# Reading a binder's interface with a Greek key domain

A phenylalanine sits in a target strand, flanked in sequence by lysine and threonine: a hydrophobic ring amid polar neighbours. It belongs to a beta/gamma crystallin 'Greek key' domain-containing protein from leotiomyceta, faced here by a 76-residue minibinder.

Target sequence: MQFTNIITASLLANLAMAAPAPIAAPEAVAEPAPLEARAQALIDVWKNSGFLDLKFTGSSNPGTCVNFPSNFNDIISSGKAKPGFRCTIWVDKACAGTGFSFNASPGASSLPSWINDKASSWKCVAA

Starting binder: QNLYKEELKFFNMVMSMIEDMIDEVREEEDPKKDIVFIGTLESDKTGNKATVRVERRNGKIFVYLDYNGEKLSIEL

Folding the sequences together gives this model.
Amino acid sequence: MQFTNIITASLLANLAMAAPAPIAAPEAVAEPAPLEARAQALIDVWKNSGFLDLKFTGSSNPGTCVNFPSNFNDIISSGKAKPGFRCTIWVDKACAGTGFSFNASPGASSLPSWINDKASSWKCVAA
Amino acid sequence: QNLYKEELKFFNMVMSMIEDMIDEVREEEDPKKDIVFIGTLESDKTGNKATVRVERRNGKIFVYLDYNGEKLSIEL
């Protein structure tokens, strides 16, 4: 509660510093437009094997290649597709090269050593 | 266990993700292409959850953050 307000204020300050120097103060904007009709959550990945620790959920249109945020690329150790999907992750950005695939259940509670802590992109398709 | 350090670590991860998503949106060469990036981070250690949406529409960049239920937005 009180801690959250401090985080919110810090977030605004950091975002303002990341912008290339517009002089005007940041403006609050209205509620975001709805997501495109086809975009939805498709993949869960975790920092540790066994679906543990920090979890990232990625949203996209099925069949679209998406890069992981770069600071998250080197820590992924397990993953599950959302129900109804099959997901593939790749070492290189833009879904290049050899990928590793997993489903919603059982998913991949661990990853092969060649991609563990190395995934940089993902794509999911209906299964 | 130092909860303050874990809270700060999660906050810093969210901030880094936002910065990377902003940079990726800015690197898109087609100025007419609208772009949306969406990601959610959750920590089972602290129960923290944050969803970030960074979009470019009509040449303007918008960041939407839901941090533990607290919503904010900014136009860059």

All structures and binding changes here come from a computer model's assessment of predicted interfaces, not from measurement.

That phenylalanine is target F56. The binder lays its helix against it and pairs its first strand with target K55 and T57. Mutations are always in the binder, and each mutant is compared with the working design, the best so far.

## Strand 1 and the neighbouring helix

Problem: What does I22E+I38L do to the starting design?

Solution: Predicted affinity holds steady, and neither mutation is kept. The pose shifts: L38 gains a backbone hydrogen bond to target S59 but loses isoleucine's contact with target L35, while E22 meets target F3. Binder E42 loses its salt bridge to target K55, so gains and losses may cancel.

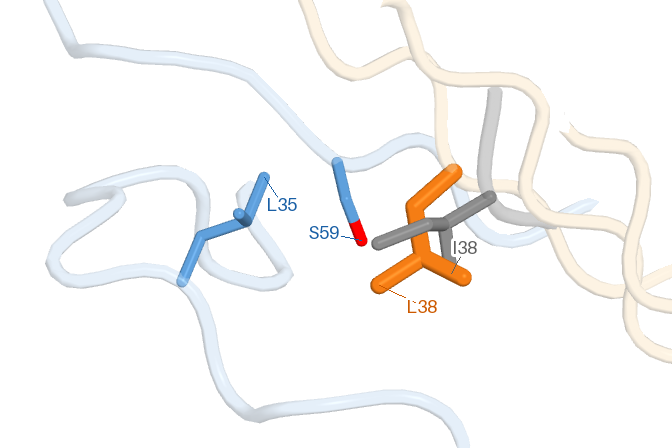
I38L near target L35 and S59, with the old side chain gray, the new orange and target residues blue. Only one of the repeated predictions is pictured each time, with dashes for its possible hydrogen bonds; the text counts only contacts that most of the models share.

Problem: How does F11S+I38F fare?

Solution: It is predicted to bind worse. No reliable pose emerges. Serine could hardly replace F11's packing against target I7, S10 and L11, and a ring at 38 may crowd the strand, but either could be responsible.

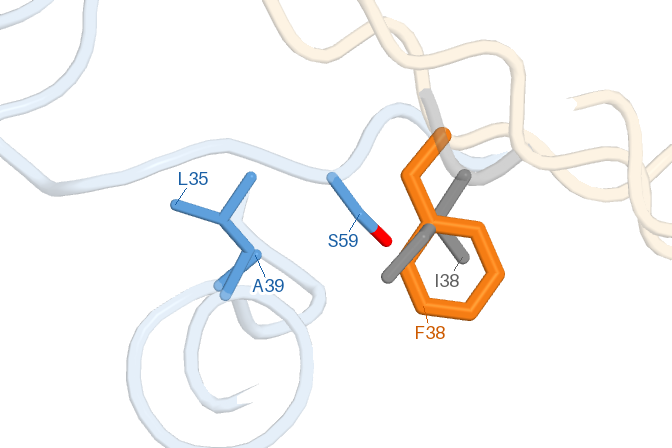
I38F with target L35, A39 and S59.

Problem: What follows from F10R+L41M?

Solution: The modelled interaction gets weaker, and the pose becomes uncertain. Both original residues rest on target L54, with L41 also reaching target F72. Charge and extra flexibility may suit this hydrophobic patch poorly.

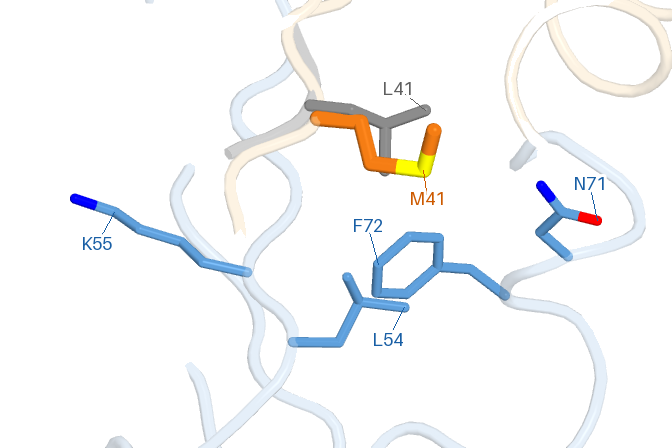
L41M with target L54, K55, N71 and F72.

Problem: Does F37L alone matter?

Solution: It is predicted to be harmless, with no gain, and is not adopted. The helix is untouched, F37 has no consistent target contact, and leucine only grazes target V66.

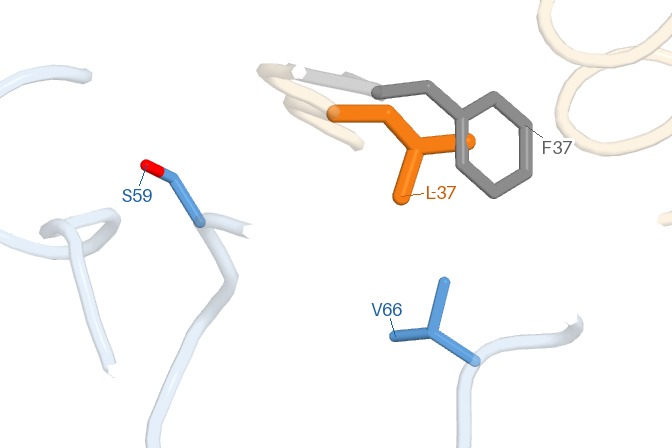
F37L with target S59 and V66.

## The helix face and the loop after strand 1

Problem: What is the effect of F11Y+S16I+E24Q+L72E?

Solution: This mutant comes out ahead in the prediction and becomes the working design. Y11 still packs against target I7 and L11 and adds a hydrogen bond to target N14. I16 offers target N71 a larger nonpolar surface, and Q24 lies against target N67, bonding to its backbone. E72 trades target L11 for L12. No single mutation can take the credit.

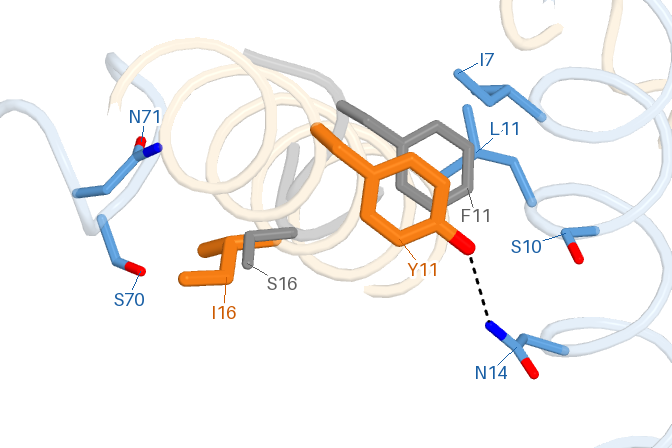
F11Y and S16I with target I7, L11, N14 and N71.

Problem: What does one extra methylene do in D44E?

Solution: Predicted affinity increases, and E44 is carried forward. In the working design D44 only brushes target D53, whereas glutamate packs against it and hydrogen-bonds to its backbone. The longer chain may make that contact easier, although aspartate manages it in the starting pose.

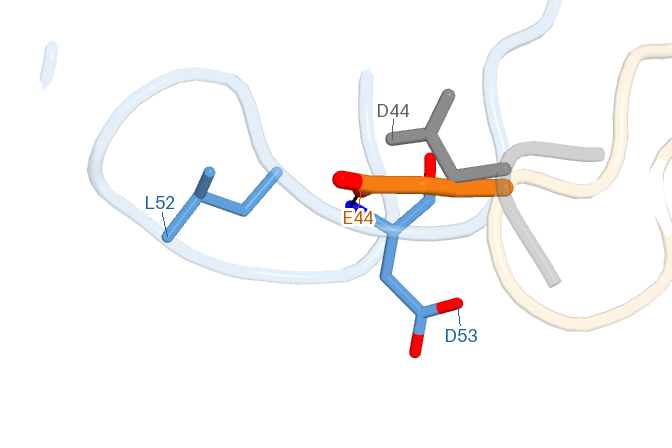
D44E with target L52 and D53.

Problem: How does E7D+K45E+N68Y+L76I compare?

Solution: It comes out behind in the prediction. Binder K45 lies near target K47, but reversing its charge only exchanges one possible repulsion for another, with target D53. Positions 7 and 68 make no stable contact, and I76 reaches target I7 in a shifted pose.

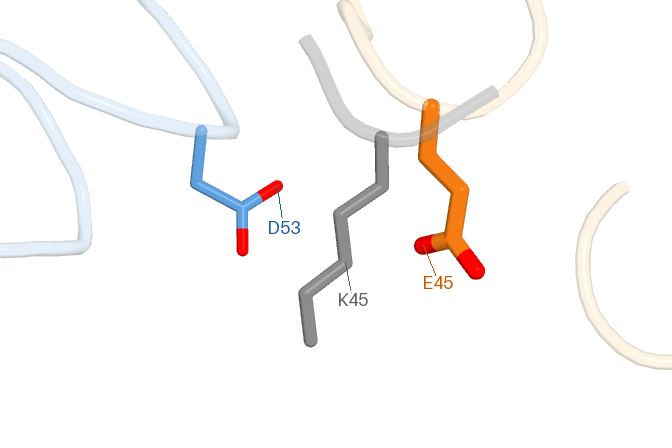
K45E with target D53.

Problem: What happens with M17H?

Solution: The modelled interaction gets much weaker. Histidine touches the same target residues as methionine, F56 and P69, so the partners alone do not explain the drop. A rigid, polar ring probably fits these hydrophobic surfaces less well than a pliable, nonpolar chain.

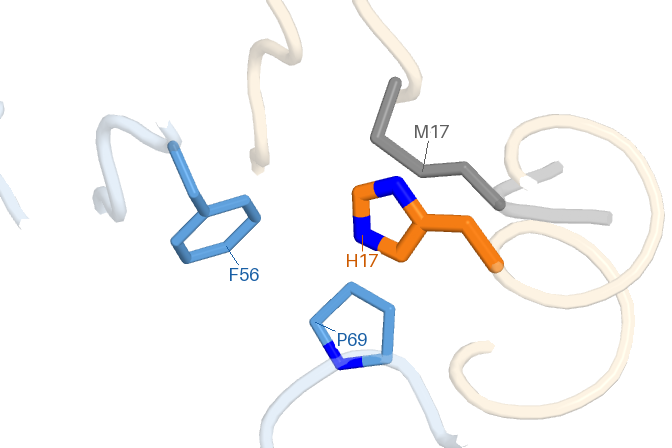
M17H with target F56 and P69.

## The margins of the interface

Problem: What comes of introducing two positive charges with I18R+I74K?

Solution: The pair is predicted to be helpful and joins the working design. I18 packs against target L15 and I74 skims target L12 and A16, yet neither replacement holds a contact. The pose shifts, other contacts with the target's N-terminal stretch disappear, and binder F37 gains target T64. The benefit may lie in this repositioning.

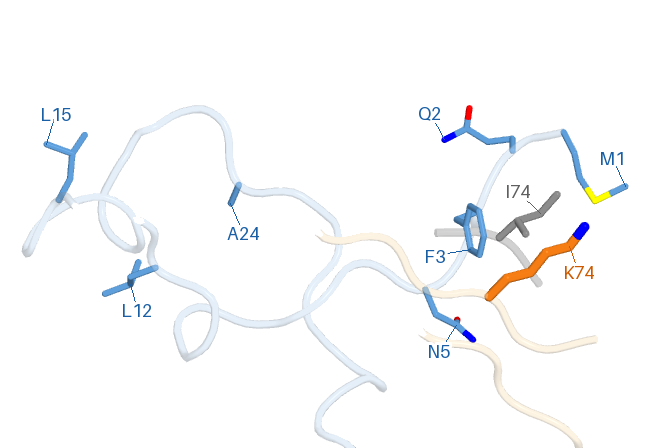
I74K with target residues including F3, L12 and L15.

Problem: What does E6L+E28M+V36E+R57V change?

Solution: The mutant is predicted to bind better, so all four mutations stay. Binder E36 keeps valine's packing against target A39 and adds a hydrogen bond to its backbone, a plausible but unisolated contribution. V57 gives up arginine's faint contacts with target A33 and E36, while positions 6 and 28 remain out of contact.

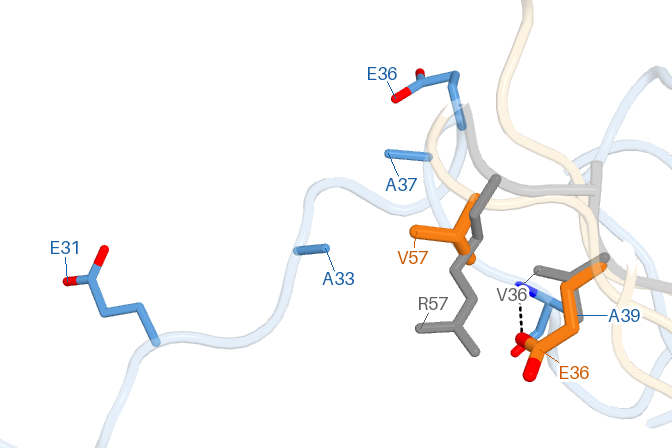
V36E and R57V with target A33, E36 and A39.

Problem: Does I35V+I61L make a difference?

Solution: The prediction hardly moves, and the working design stands. Neither position engages the target, though binder M13 loses a backbone hydrogen bond to target N71.

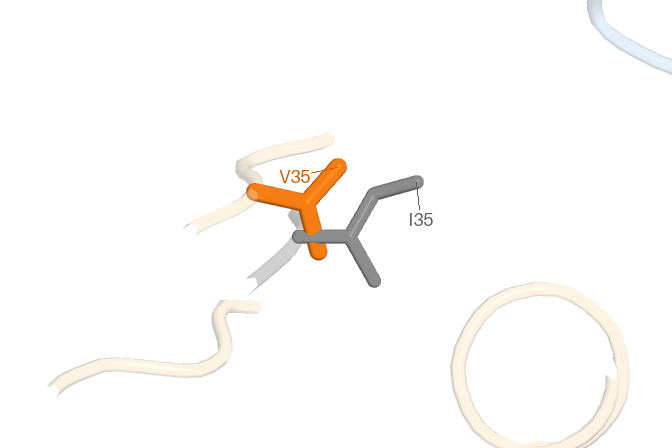
I35V, with no target residue near enough to draw.

Problem: Where does R18M+D20S+E36V+E44D land?

Solution: It comes out level in the prediction and is set aside. S20 keeps a hydrogen bond to the backbone of target S70 but loses the one to its side chain. V36 loses its bond to target A39, and D44 keeps its bond to target D53 despite their like charges. In the shifted pose, new packing of M18 on target L11 and V36 on target L35 may compensate.

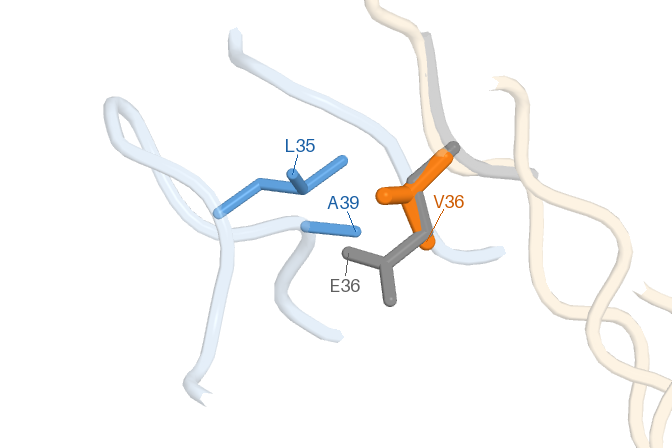
E36V with target L35 and A39, the old binder overlaid on the new pose.

## The strand pairing and the target loops beside it

Problem: What is the result of I16Y+E36M+F37W+L41I?

Solution: Predicted affinity decreases sharply. I41 keeps target L54 and F72 but loses F56, perhaps because isoleucine branches closer to the backbone. W37 retains only target V66, losing S60 and T64, and M36 lacks the bond to target A39. Y16 still meets target N71, but binder Q24 leaves target N67 as the pose shifts. Several losses could share the blame.

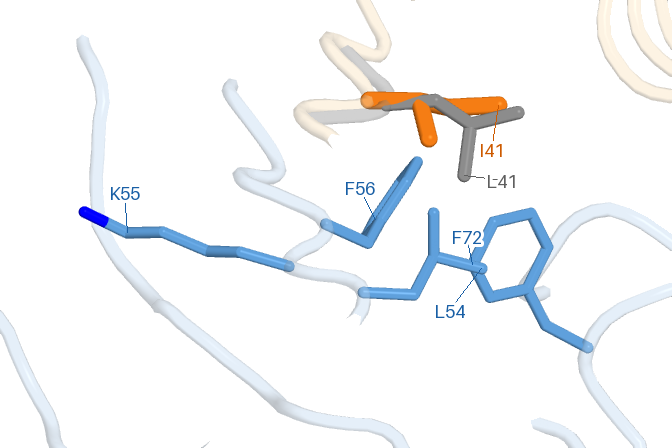
L41I with target L54, F56 and F72, the old binder overlaid on the new pose.

Problem: How does Q24I+E36L+I38L+E44R perform?

Solution: It is predicted to bind far worse. With no dependable pose, only the old contacts offer clues. Binder Q24, E36 and E44 hydrogen-bond to the target backbone at N67, A39 and D53, and all three are replaced at once. I38L was tolerated in an earlier combination, making it a less obvious suspect.

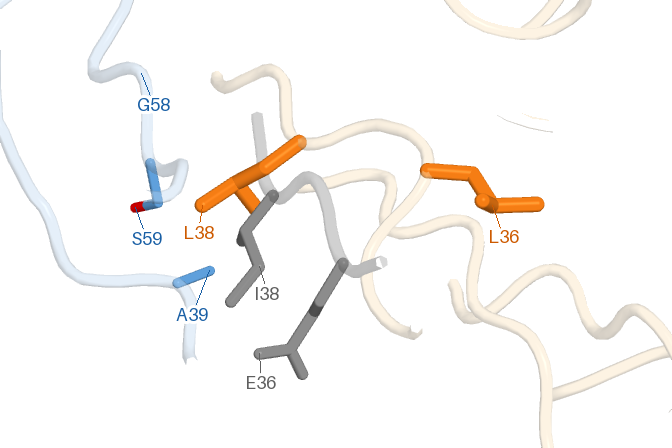
I38L and E36L with target A39, G58 and S59, the mutant overlaid on the earlier design's pose.

Problem: What about I61L+E75Q?

Solution: Predicted affinity is essentially unchanged, so the pair is left out. Neither position has a lasting target contact before or after.

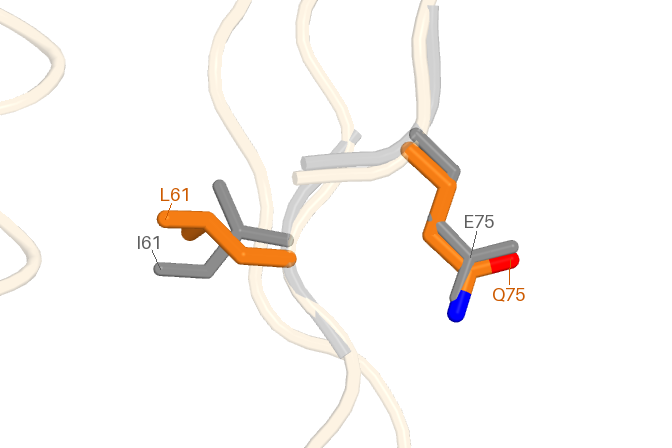
E75Q and I61L, with no target residue close enough to show.

Problem: What does M13R+E36R+F37Y+G39S do?

Solution: The combination is predicted to be harmful. R36 loses the hydrogen bond to target A39 and brings positive charge near target R38, a likely repulsion. Y37 keeps target S60 but loses T64 and V66. R13 still contacts target L54 and N71, and S39 meets target F56 in the shifted pose, apparently without making up the difference.

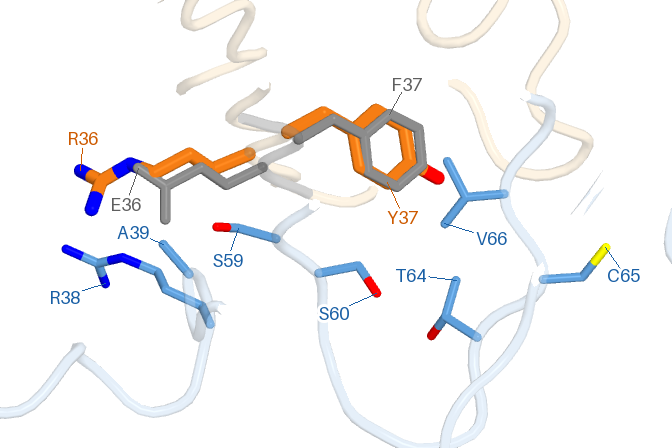
E36R and F37Y with target R38, A39, S60, T64 and V66.

Problem: Which way does F10M+D20H+E36N+I38S move the prediction?

Solution: The modelled interaction weakens. H20 rests on target P69 but loses aspartate's hydrogen bonds to target S70. N36 loses the bond to target A39, and M10 loses a marginal contact with target L54. The pose shifts, and S38 swaps packing on target S59 for an extra hydrogen bond, which seems insufficient to offset the rest.

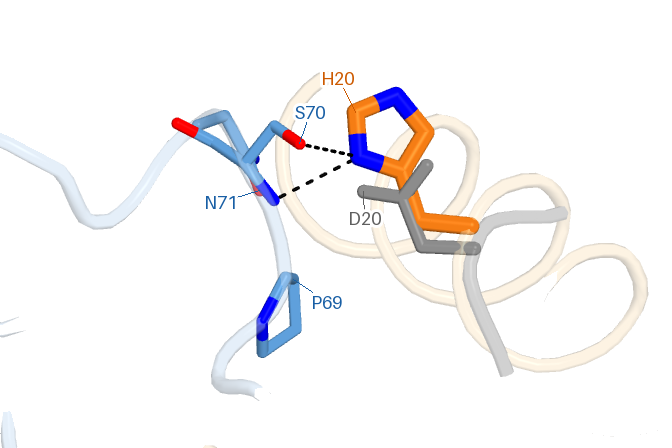
D20H with target P69, S70 and N71.

Problem: How does K5E+F37L+N48S+N58K turn out?

Solution: Predicted affinity increases, and this becomes the working design. L37 touches only target V66, giving up S60 and T64, and the other three positions are out of contact. The pose shifts and binder E42 regains its salt bridge to target K55, which may help, although E44 now sits near the like charge of target D53. F37L alone was neutral earlier, so it cannot simply be credited.

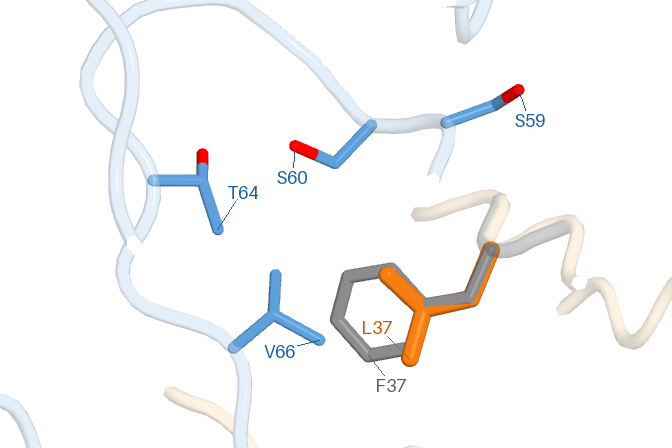
F37L with target S59, S60, T64 and V66.

Problem: What is the outcome of D20N+L37E+S43V+K45H?

Solution: The mutant comes out behind in the prediction. N20 preserves the hydrogen bonds to target S70, E37 still meets target V66, and V43 makes only glancing contacts. H45 loses lysine's salt bridge to target D53, and binder E44 also lets go of D53 as the pose shifts. That loosened loop is a plausible cause.

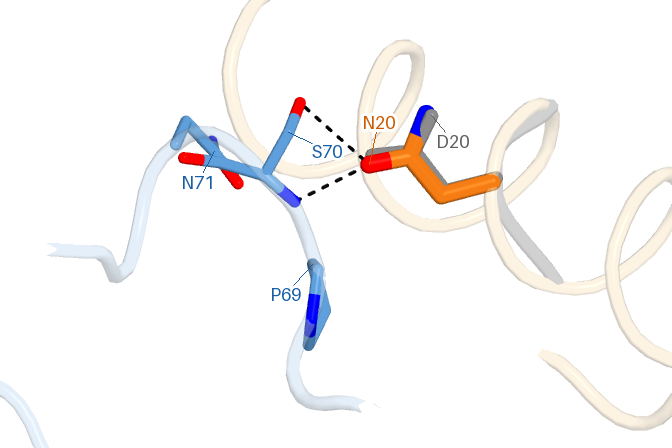
D20N with target P69, S70 and N71, the old binder overlaid on the new pose.

## The whole interface

The best design overall is the working design reached with K5E+F37L+N48S+N58K. It has a confidently modelled interface and is predicted to bind far better than the start.

Final binder: QNLYELELKFYNMVMIMREDMIDQVREMEDPKKDIELIGTLESEKTGSKATVRVERVKGKIFVYLDYNGEKESKEL

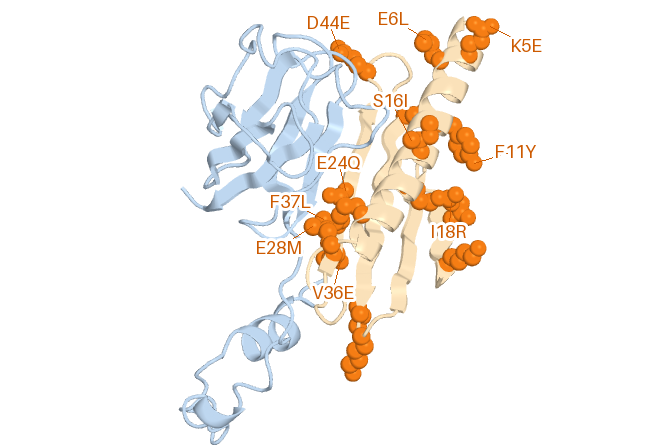
The final complex, with the target pale blue, the binder pale orange and side chains that differ from the start as orange spheres.

The predictions favor a binder that pairs strands with this target, joining the backbones of binder I38, T40 and E42 to target S59, T57 and K55. Beside that pairing, they favor nonpolar side chains: binder M17 on target F56 and P69, L41 on target L54, F56 and F72, and F10 and M13 on target L54. Binder I16 and L37 extend the packing to target N71 and V66.

Around this core, the predictions favor polar side chains that reach the target backbone: binder D20 to S70, Q24 to N67, E36 to A39 and E44 to D53. Binder E42 and K45 add salt bridges to target K55 and D53. Contacts with the target's N-terminal stretch appear dispensable.

The clearest thing to avoid is histidine at binder position 17. Evidence from combined mutations also argues, less firmly, against replacing L41, placing positive charge at 36, placing negative charge at 45, or removing several polar anchors together.